The target is a bacterial rubrerythrin diiron-binding domain-containing protein.

Target sequence: MPTVFTAREIAESAVEKEMKRRDFYANVTKLSTDPEMAKLFEFLTAEEDRHVATFKKLRDQVPVEEVRPEEYDADMQAYMDSVVEERLYSKIDSKDFVQNAIEAKDVFRLAIALEKDAILFFWEFLPYVNDKDKKLVRTLIDEEKGHIRLLWKMKQELGQ

Starting minibinder sequence: DKERAIRILAGMVEYLKEQNGDGDEELAEKLKKLGKEKISEPDSDDEAYDSLSELIDYFIDDGTFEEIIEKIEAL

Predicted complex (target, then binder):
């Protein structure tokens, strides 16, 4: 089946993922006993809030395209909710999961994986963005690159 | 599945073209073709996703198309 994604559908999935990532970072902020770690994840929480707002704006600025058949929309949504979401996103908004990740020294690996997933979605979205808004999406990708670098740096500093 | 991975690859190539300039159109098409070949080698969705995630590690370094192609070929 030729797969035609509307920019709106991609943006809606991105918003949902951004919100879950934000909630994960907020829980790390609350549960971490390391002040520098809490400071970093507080910053990341605020960045993800801004990304949520930005993607909602991009979604709302996309021209209304043809209404897609309900069966096609359901298939598209299932595809967008692929196997990554069954494992990575389904648990990360749980405080118990986050506490276990902190105790296992696994938070930075998870955070980096979530940031990489965001970049994959932004790359998928980029060809559908009109030319005047492509710079905004590129800026979001560059910001996620910066987040990965900060996370790697602190991961090394804490020996995790 | 692999169709999503191909769409992601297309966006990655577009992003990298802006970073490296329009004069690299031939190299951008080579990267797109090579990336599709690497993605198609795995038989499972998990392997295809892992391959894409590994490509992000190379793009973090802001390398040239030639450097990125070299890293993909080493996978």

All structures here are computed models of target and binder, and all binding outcomes are predictions drawn from them, not measurements.

The variant with glycine 23 to aspartate, phenylalanine 59 to methionine and isoleucine 60 to valine is predicted to bind more tightly than the starting binder. In binder helix 3, Met59 keeps target Trp123, gives up packing against Ile119, Ile141 and Lys145, and gains a backbone hydrogen bond to Lys145. Val60 keeps isoleucine's partners, and Asp23 has none. These contacts do not clearly explain the gain. This variant becomes the parent sequence.

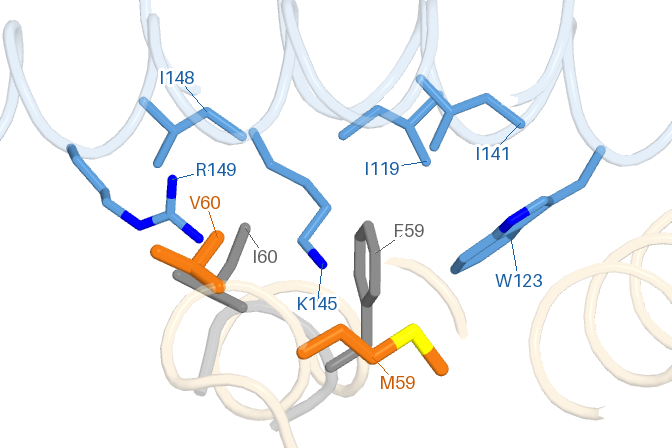
Isoleucine 60 to valine and phenylalanine 59 to methionine (old gray, new orange) near target Trp123, Lys145 and Arg149 (blue). These views use one predicted model apiece and draw its polar contacts as dashes; the text follows the consensus of the predictions, so the two can differ.

For arginine 4 to valine, glutamine 19 to tyrosine, aspartate 57 to glutamine and valine 60 to methionine, the predicted verdict is a greatly impaired binder. No reliable complex emerges, perhaps because the salt bridges from Arg4 to target Glu124 and from Asp57 to target Lys116 are both removed.

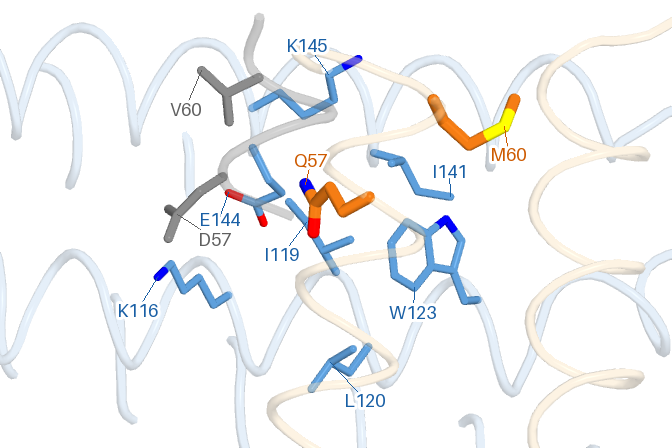
Valine 60 to methionine and aspartate 57 to glutamine, overlaid on the parent pose near target Lys116 and Lys145.

The variant combining tyrosine 49 to glutamate, methionine 59 to glutamate and valine 60 to isoleucine shows sharply reduced predicted binding. Its placement is uncertain, but the new carboxylates probably suit target Leu120 and Trp123 poorly, and Glu49 could repel target Asp117, the tyrosine's hydrogen-bond partner.

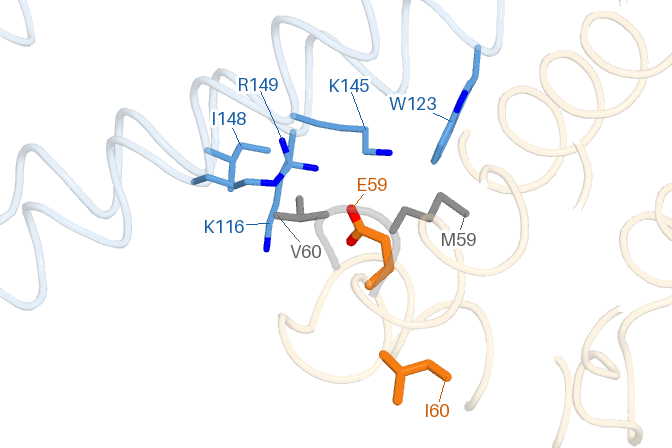
Methionine 59 to glutamate and valine 60 to isoleucine, overlaid on the parent pose near target Trp123 and Ile148.

With arginine 7 to phenylalanine, glutamate 18 to glutamine, glutamine 19 to serine and aspartate 57 to asparagine, predicted binding weakens greatly. The binder finds no convincing position. Neutral residues at 7 and 57 cannot form the salt bridges to target Glu124 and Lys116, a plausible cause.

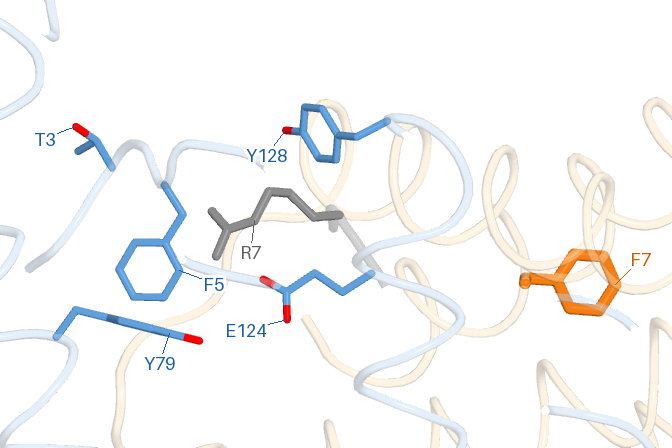
Arginine 7 to phenylalanine, overlaid on the parent pose near target Glu124 and Tyr128.

The variant with glutamate 3 to glutamine, methionine 12 to histidine and glutamate 18 to aspartate is expected to bind far less tightly. Its pose is unresolved. Polar histidine may replace methionine poorly against target Trp123, and the shorter aspartate may fall short of target Arg138.

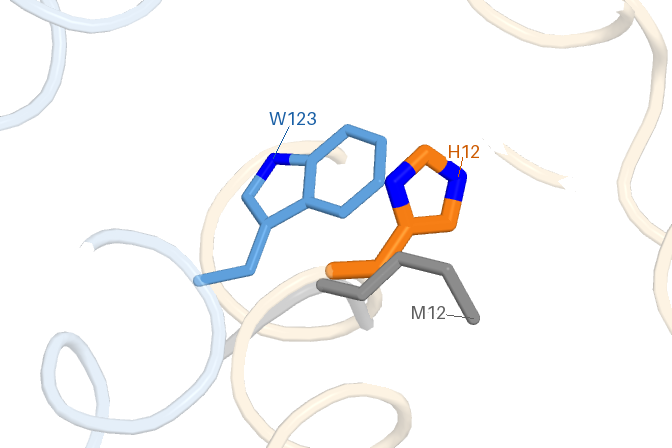
Methionine 12 to histidine beside target Trp123.

For lysine 32 to leucine, aspartate 46 to glutamate, serine 51 to threonine and glycine 63 to aspartate, the computed verdict is an improved binder. None of these positions touches the target consistently in either model, so contacts leave the gain unexplained. All four substitutions enter the parent sequence.

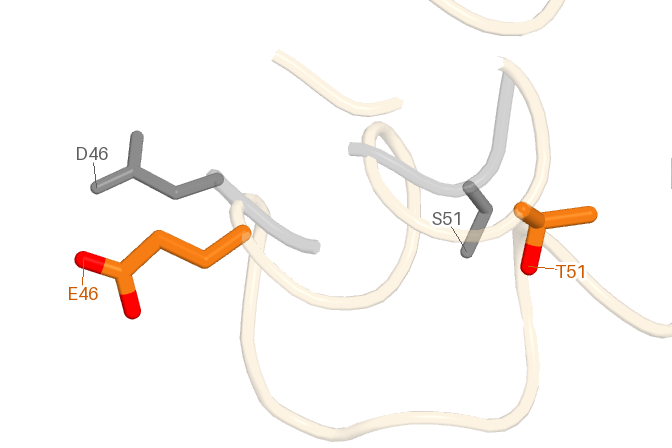
Aspartate 46 to glutamate and serine 51 to threonine, with no target residue close enough to draw.

The variant with methionine 59 to phenylalanine and valine 60 to isoleucine shows greatly reduced binding in the prediction. Phe59 adds packing against target Ile141 and Lys145, but position 60 loses target Trp152 and binder Arg4 loses target Tyr79. Restoring the bulkier starting pair may shift the whole binder, so extra local contacts need not help.

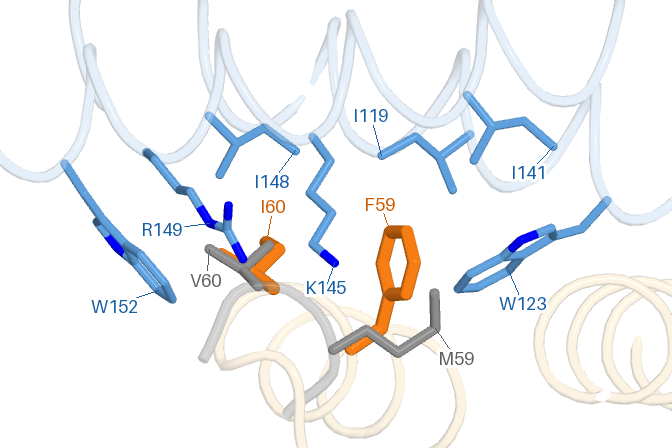
Valine 60 to isoleucine and methionine 59 to phenylalanine near target Trp123, Ile141 and Trp152.

With glycine 11 to phenylalanine, glutamate 14 to leucine, tyrosine 15 to methionine and isoleucine 56 to tryptophan, modelled binding falls steeply. No dependable pose results. Large rings at 11 and 56 may crowd target Trp123, while methionine lacks the hydroxyl that tyrosine offers target Asp142.

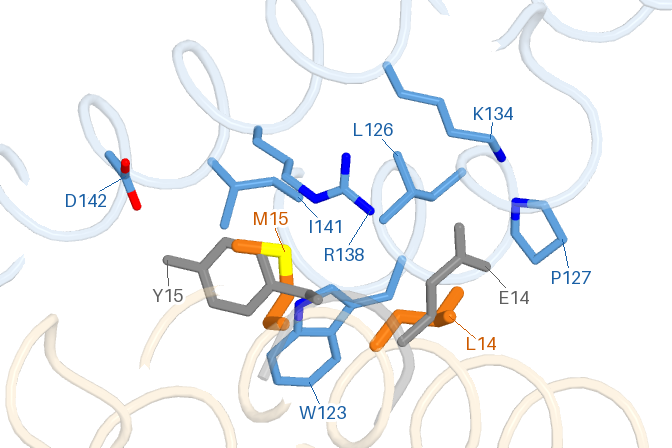
Tyrosine 15 to methionine and glutamate 14 to leucine, overlaid on the parent pose near target Arg138 and Asp142.

The variant with arginine 7 to serine and glutamate 18 to isoleucine is predicted to bind much less tightly. It cannot be placed reliably. Binder helix 1 gives up a salt bridge to target Glu124 and changes the residue resting against target Arg138, and either could be responsible.

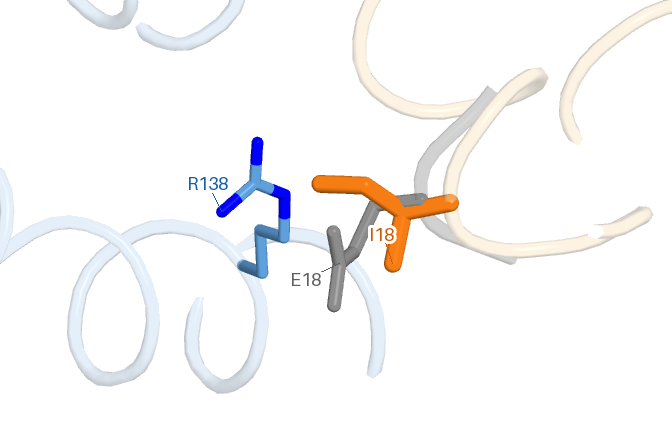
Glutamate 18 to isoleucine, overlaid on the parent pose beside target Arg138.

For glutamate 18 to asparagine, isoleucine 56 to asparagine, aspartate 61 to glutamine and aspartate 62 to asparagine, the prediction is a severely impaired binder. Asn18 still meets target Arg138. Asn56 hydrogen-bonds to target Trp123 but packs only against Leu120, where isoleucine also covers Lys116, Ile119 and Trp123. Position 62 loses its salt bridges to target Lys145 and Arg149, and binder Val60 leaves Arg149 too. Lost hydrophobic packing and lost charge pairing may both contribute.

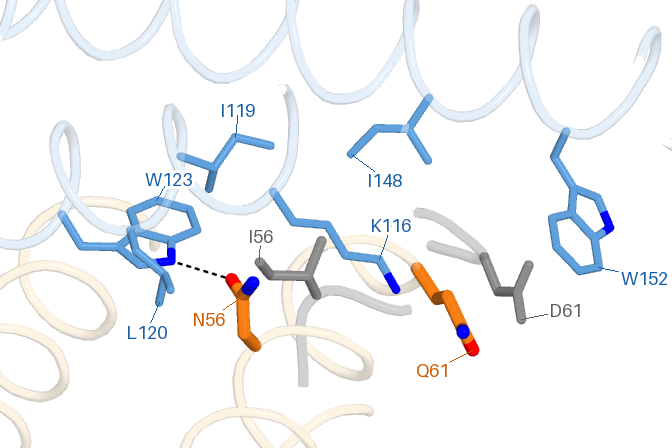
Isoleucine 56 to asparagine and aspartate 61 to glutamine near target Leu120, Trp123 and Trp152.

The variant with arginine 4 to histidine, isoleucine 8 to valine and methionine 59 to lysine shows much lower predicted binding. Its arrangement is uncertain. Histidine probably cannot match arginine's reach to target Tyr79 and Glu124, valine offers less surface to target Leu120, and lysine brings positive charge near target Lys145.

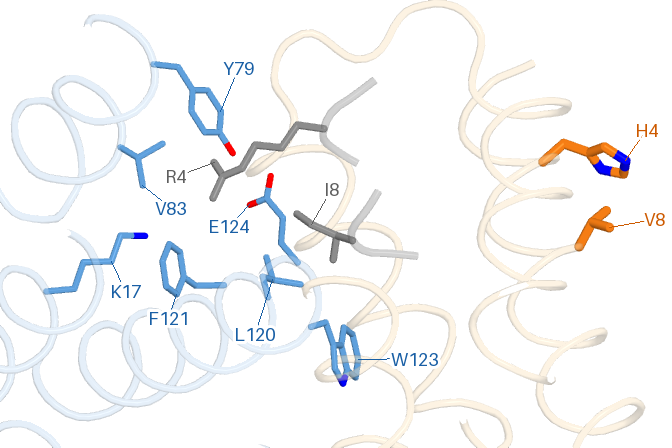
Arginine 4 to histidine and isoleucine 8 to valine, overlaid on the parent pose near target Tyr79, Leu120 and Glu124.

With arginine 4 to glutamine, isoleucine 8 to phenylalanine and glutamate 14 to tyrosine, computed binding weakens sharply. The model settles on no clear complex. Salt bridges from positions 4 and 14 are removed, and phenylalanine may overfill isoleucine's space against target Leu120 and Trp123.

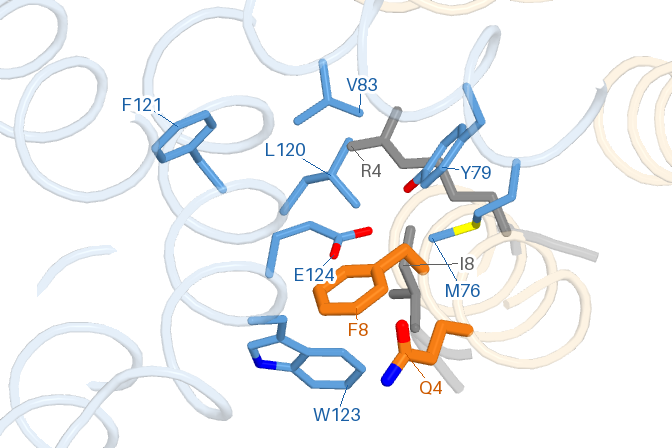
Isoleucine 8 to phenylalanine and arginine 4 to glutamine near target Tyr79, Trp123 and Glu124.

The variant with glutamine 19 to histidine and valine 60 to glutamine is expected to bind far more weakly. It has no trustworthy pose. In the parent sequence, Gln19 only grazes target Asp142, whereas Val60 nestles against target Ile148, Arg149 and Trp152, making polar Gln60 the likelier cause.

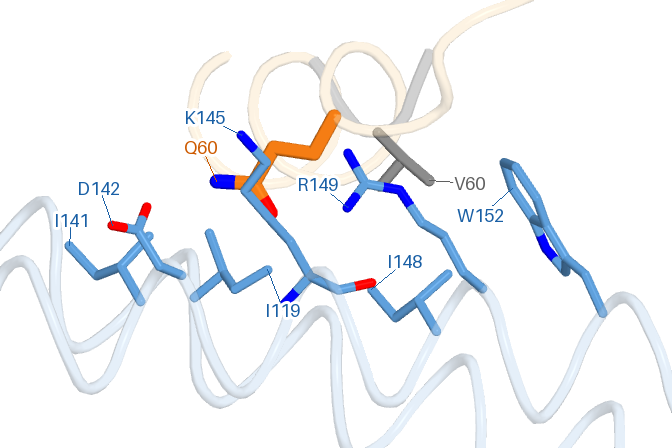
Valine 60 to glutamine, overlaid on the parent pose near target Ile148, Arg149 and Trp152.

For tyrosine 15 to leucine, glutamine 19 to methionine and serine 53 to glycine, the modelled verdict is a much poorer binder. Its position is unresolved. Leucine cannot hydrogen-bond to target Asp142 as tyrosine does, while glycine removes serine's bond to target Lys116 and may loosen binder helix 3.

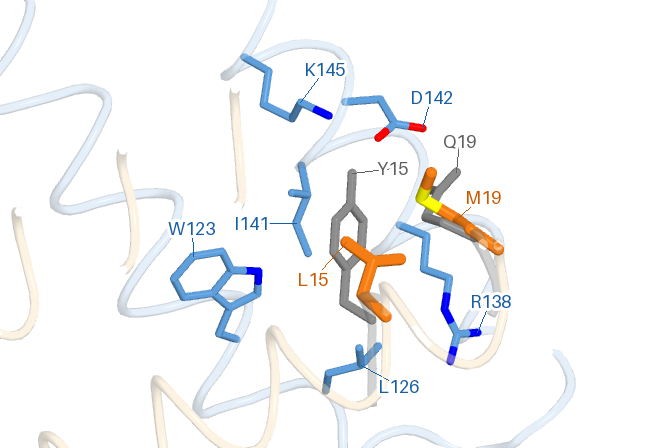
Tyrosine 15 to leucine and glutamine 19 to methionine, overlaid on the parent pose near target Trp123 and Asp142.

The variant with methionine 12 to tyrosine and valine 60 to glutamine shows a large drop in predicted binding. Gln60 again accompanies an uncertain pose, although a rigid tyrosine beside target Trp123 could also be at fault.

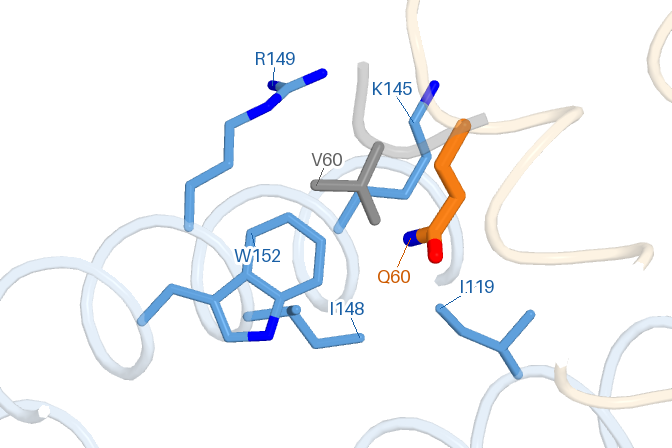
Valine 60 to glutamine, overlaid on the parent pose near target Lys145, Ile148 and Trp152.

With lysine 36 to glutamate and proline 42 to alanine, predicted binding improves. Neither site, in binder helix 2 and the following loop, has a lasting target contact before or after, so any effect is presumably indirect. Both substitutions join the parent sequence.

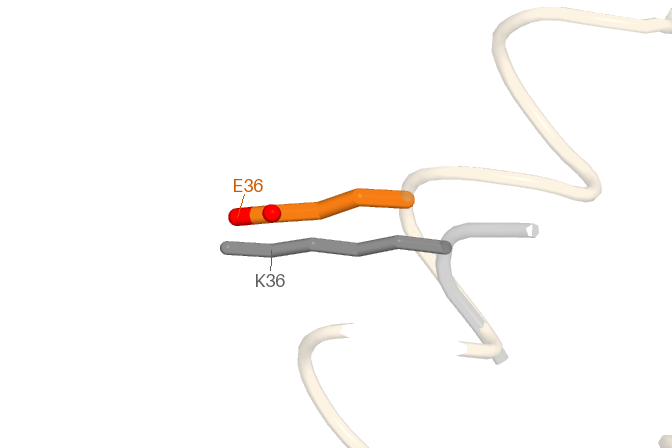
Lysine 36 to glutamate, with no target residue close enough to draw.

The variant with arginine 4 to isoleucine, glutamate 14 to aspartate and isoleucine 56 to leucine is predicted to bind far less tightly. No reliable pose appears. Replacing Arg4 removes a like charge near target Lys17 but sacrifices the bridge to target Glu124, and leucine's different branching may fit target Ile119 and Leu120 less well.

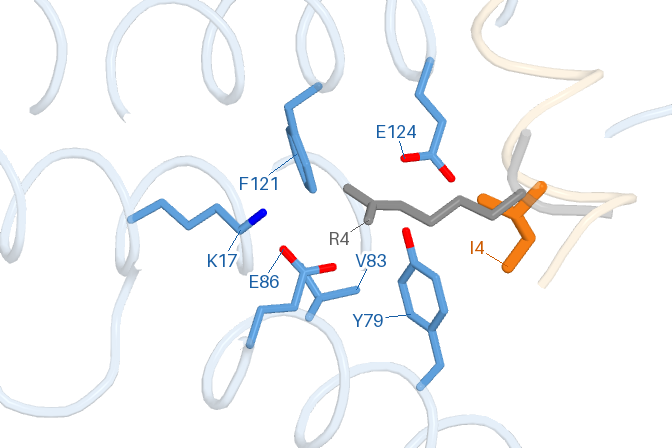
Arginine 4 to isoleucine, overlaid on the parent pose near target Lys17, Tyr79 and Glu124.

For glutamate 14 to alanine and glutamate 46 to aspartate, the predicted verdict is a roughly equivalent binder. Either acid at 46 pairs with target Arg87 in these models. Ala14 loses the salt bridges to target Lys134 and Arg138 and only brushes Leu126, suggesting that those contacts are dispensable. The parent sequence stays unchanged.

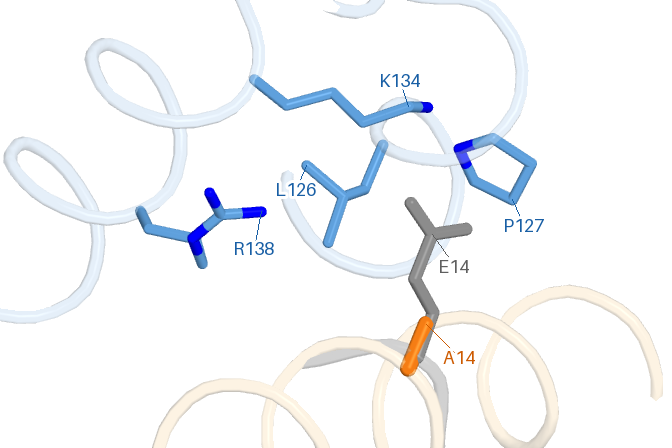
Glutamate 14 to alanine near target Leu126, Lys134 and Arg138.

The best design carries Asp23, Leu32, Glu36, Ala42, Glu46, Thr51, Met59, Val60 and Asp63. It is predicted to bind far better than the starting binder, with a confidently modelled interface.

Final sequence: DKERAIRILAGMVEYLKEQNGDDDEELAEKLLKLGEEKISEADSDEEAYDTLSELIDYMVDDDTFEEIIEKIEAL

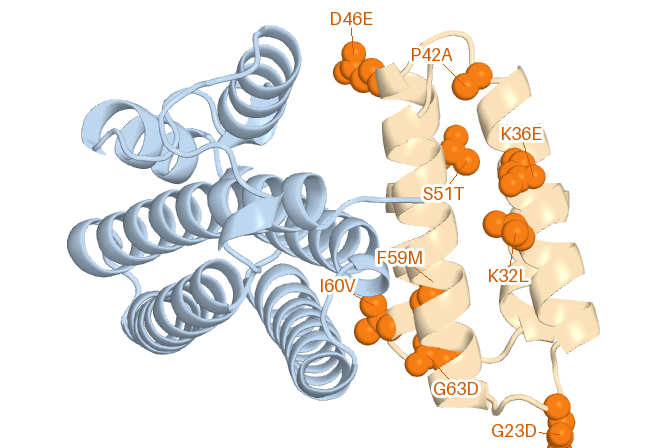
The final complex, with the target pale blue, the binder pale orange and substituted side chains as orange spheres.

The predictions favor a binder that surrounds target Trp123 and its hydrophobic neighbors with Ile8, Met12, Tyr15, Ile56 and Met59. Flexible Met59 and small Val60 are preferred as a pair over phenylalanine and isoleucine. Tyrosines at 15 and 49 combine packing with hydrogen bonds to target Asp142 and Asp117.

Around that center, the models favor complementary charges: arginines at 4 and 7 for target Glu124, and acids at 46, 57, 61 and 63 for target Arg87, Lys116, Arg149 and Lys145, respectively. Binder position 14 appears to tolerate alanine, and substitutions away from the interface can help. The predictions disfavor adding charge, polarity or bulk to the hydrophobic center, or stripping the bridges to target Glu124 and Lys116. Because every variant combines substitutions, each single-position preference remains an inference.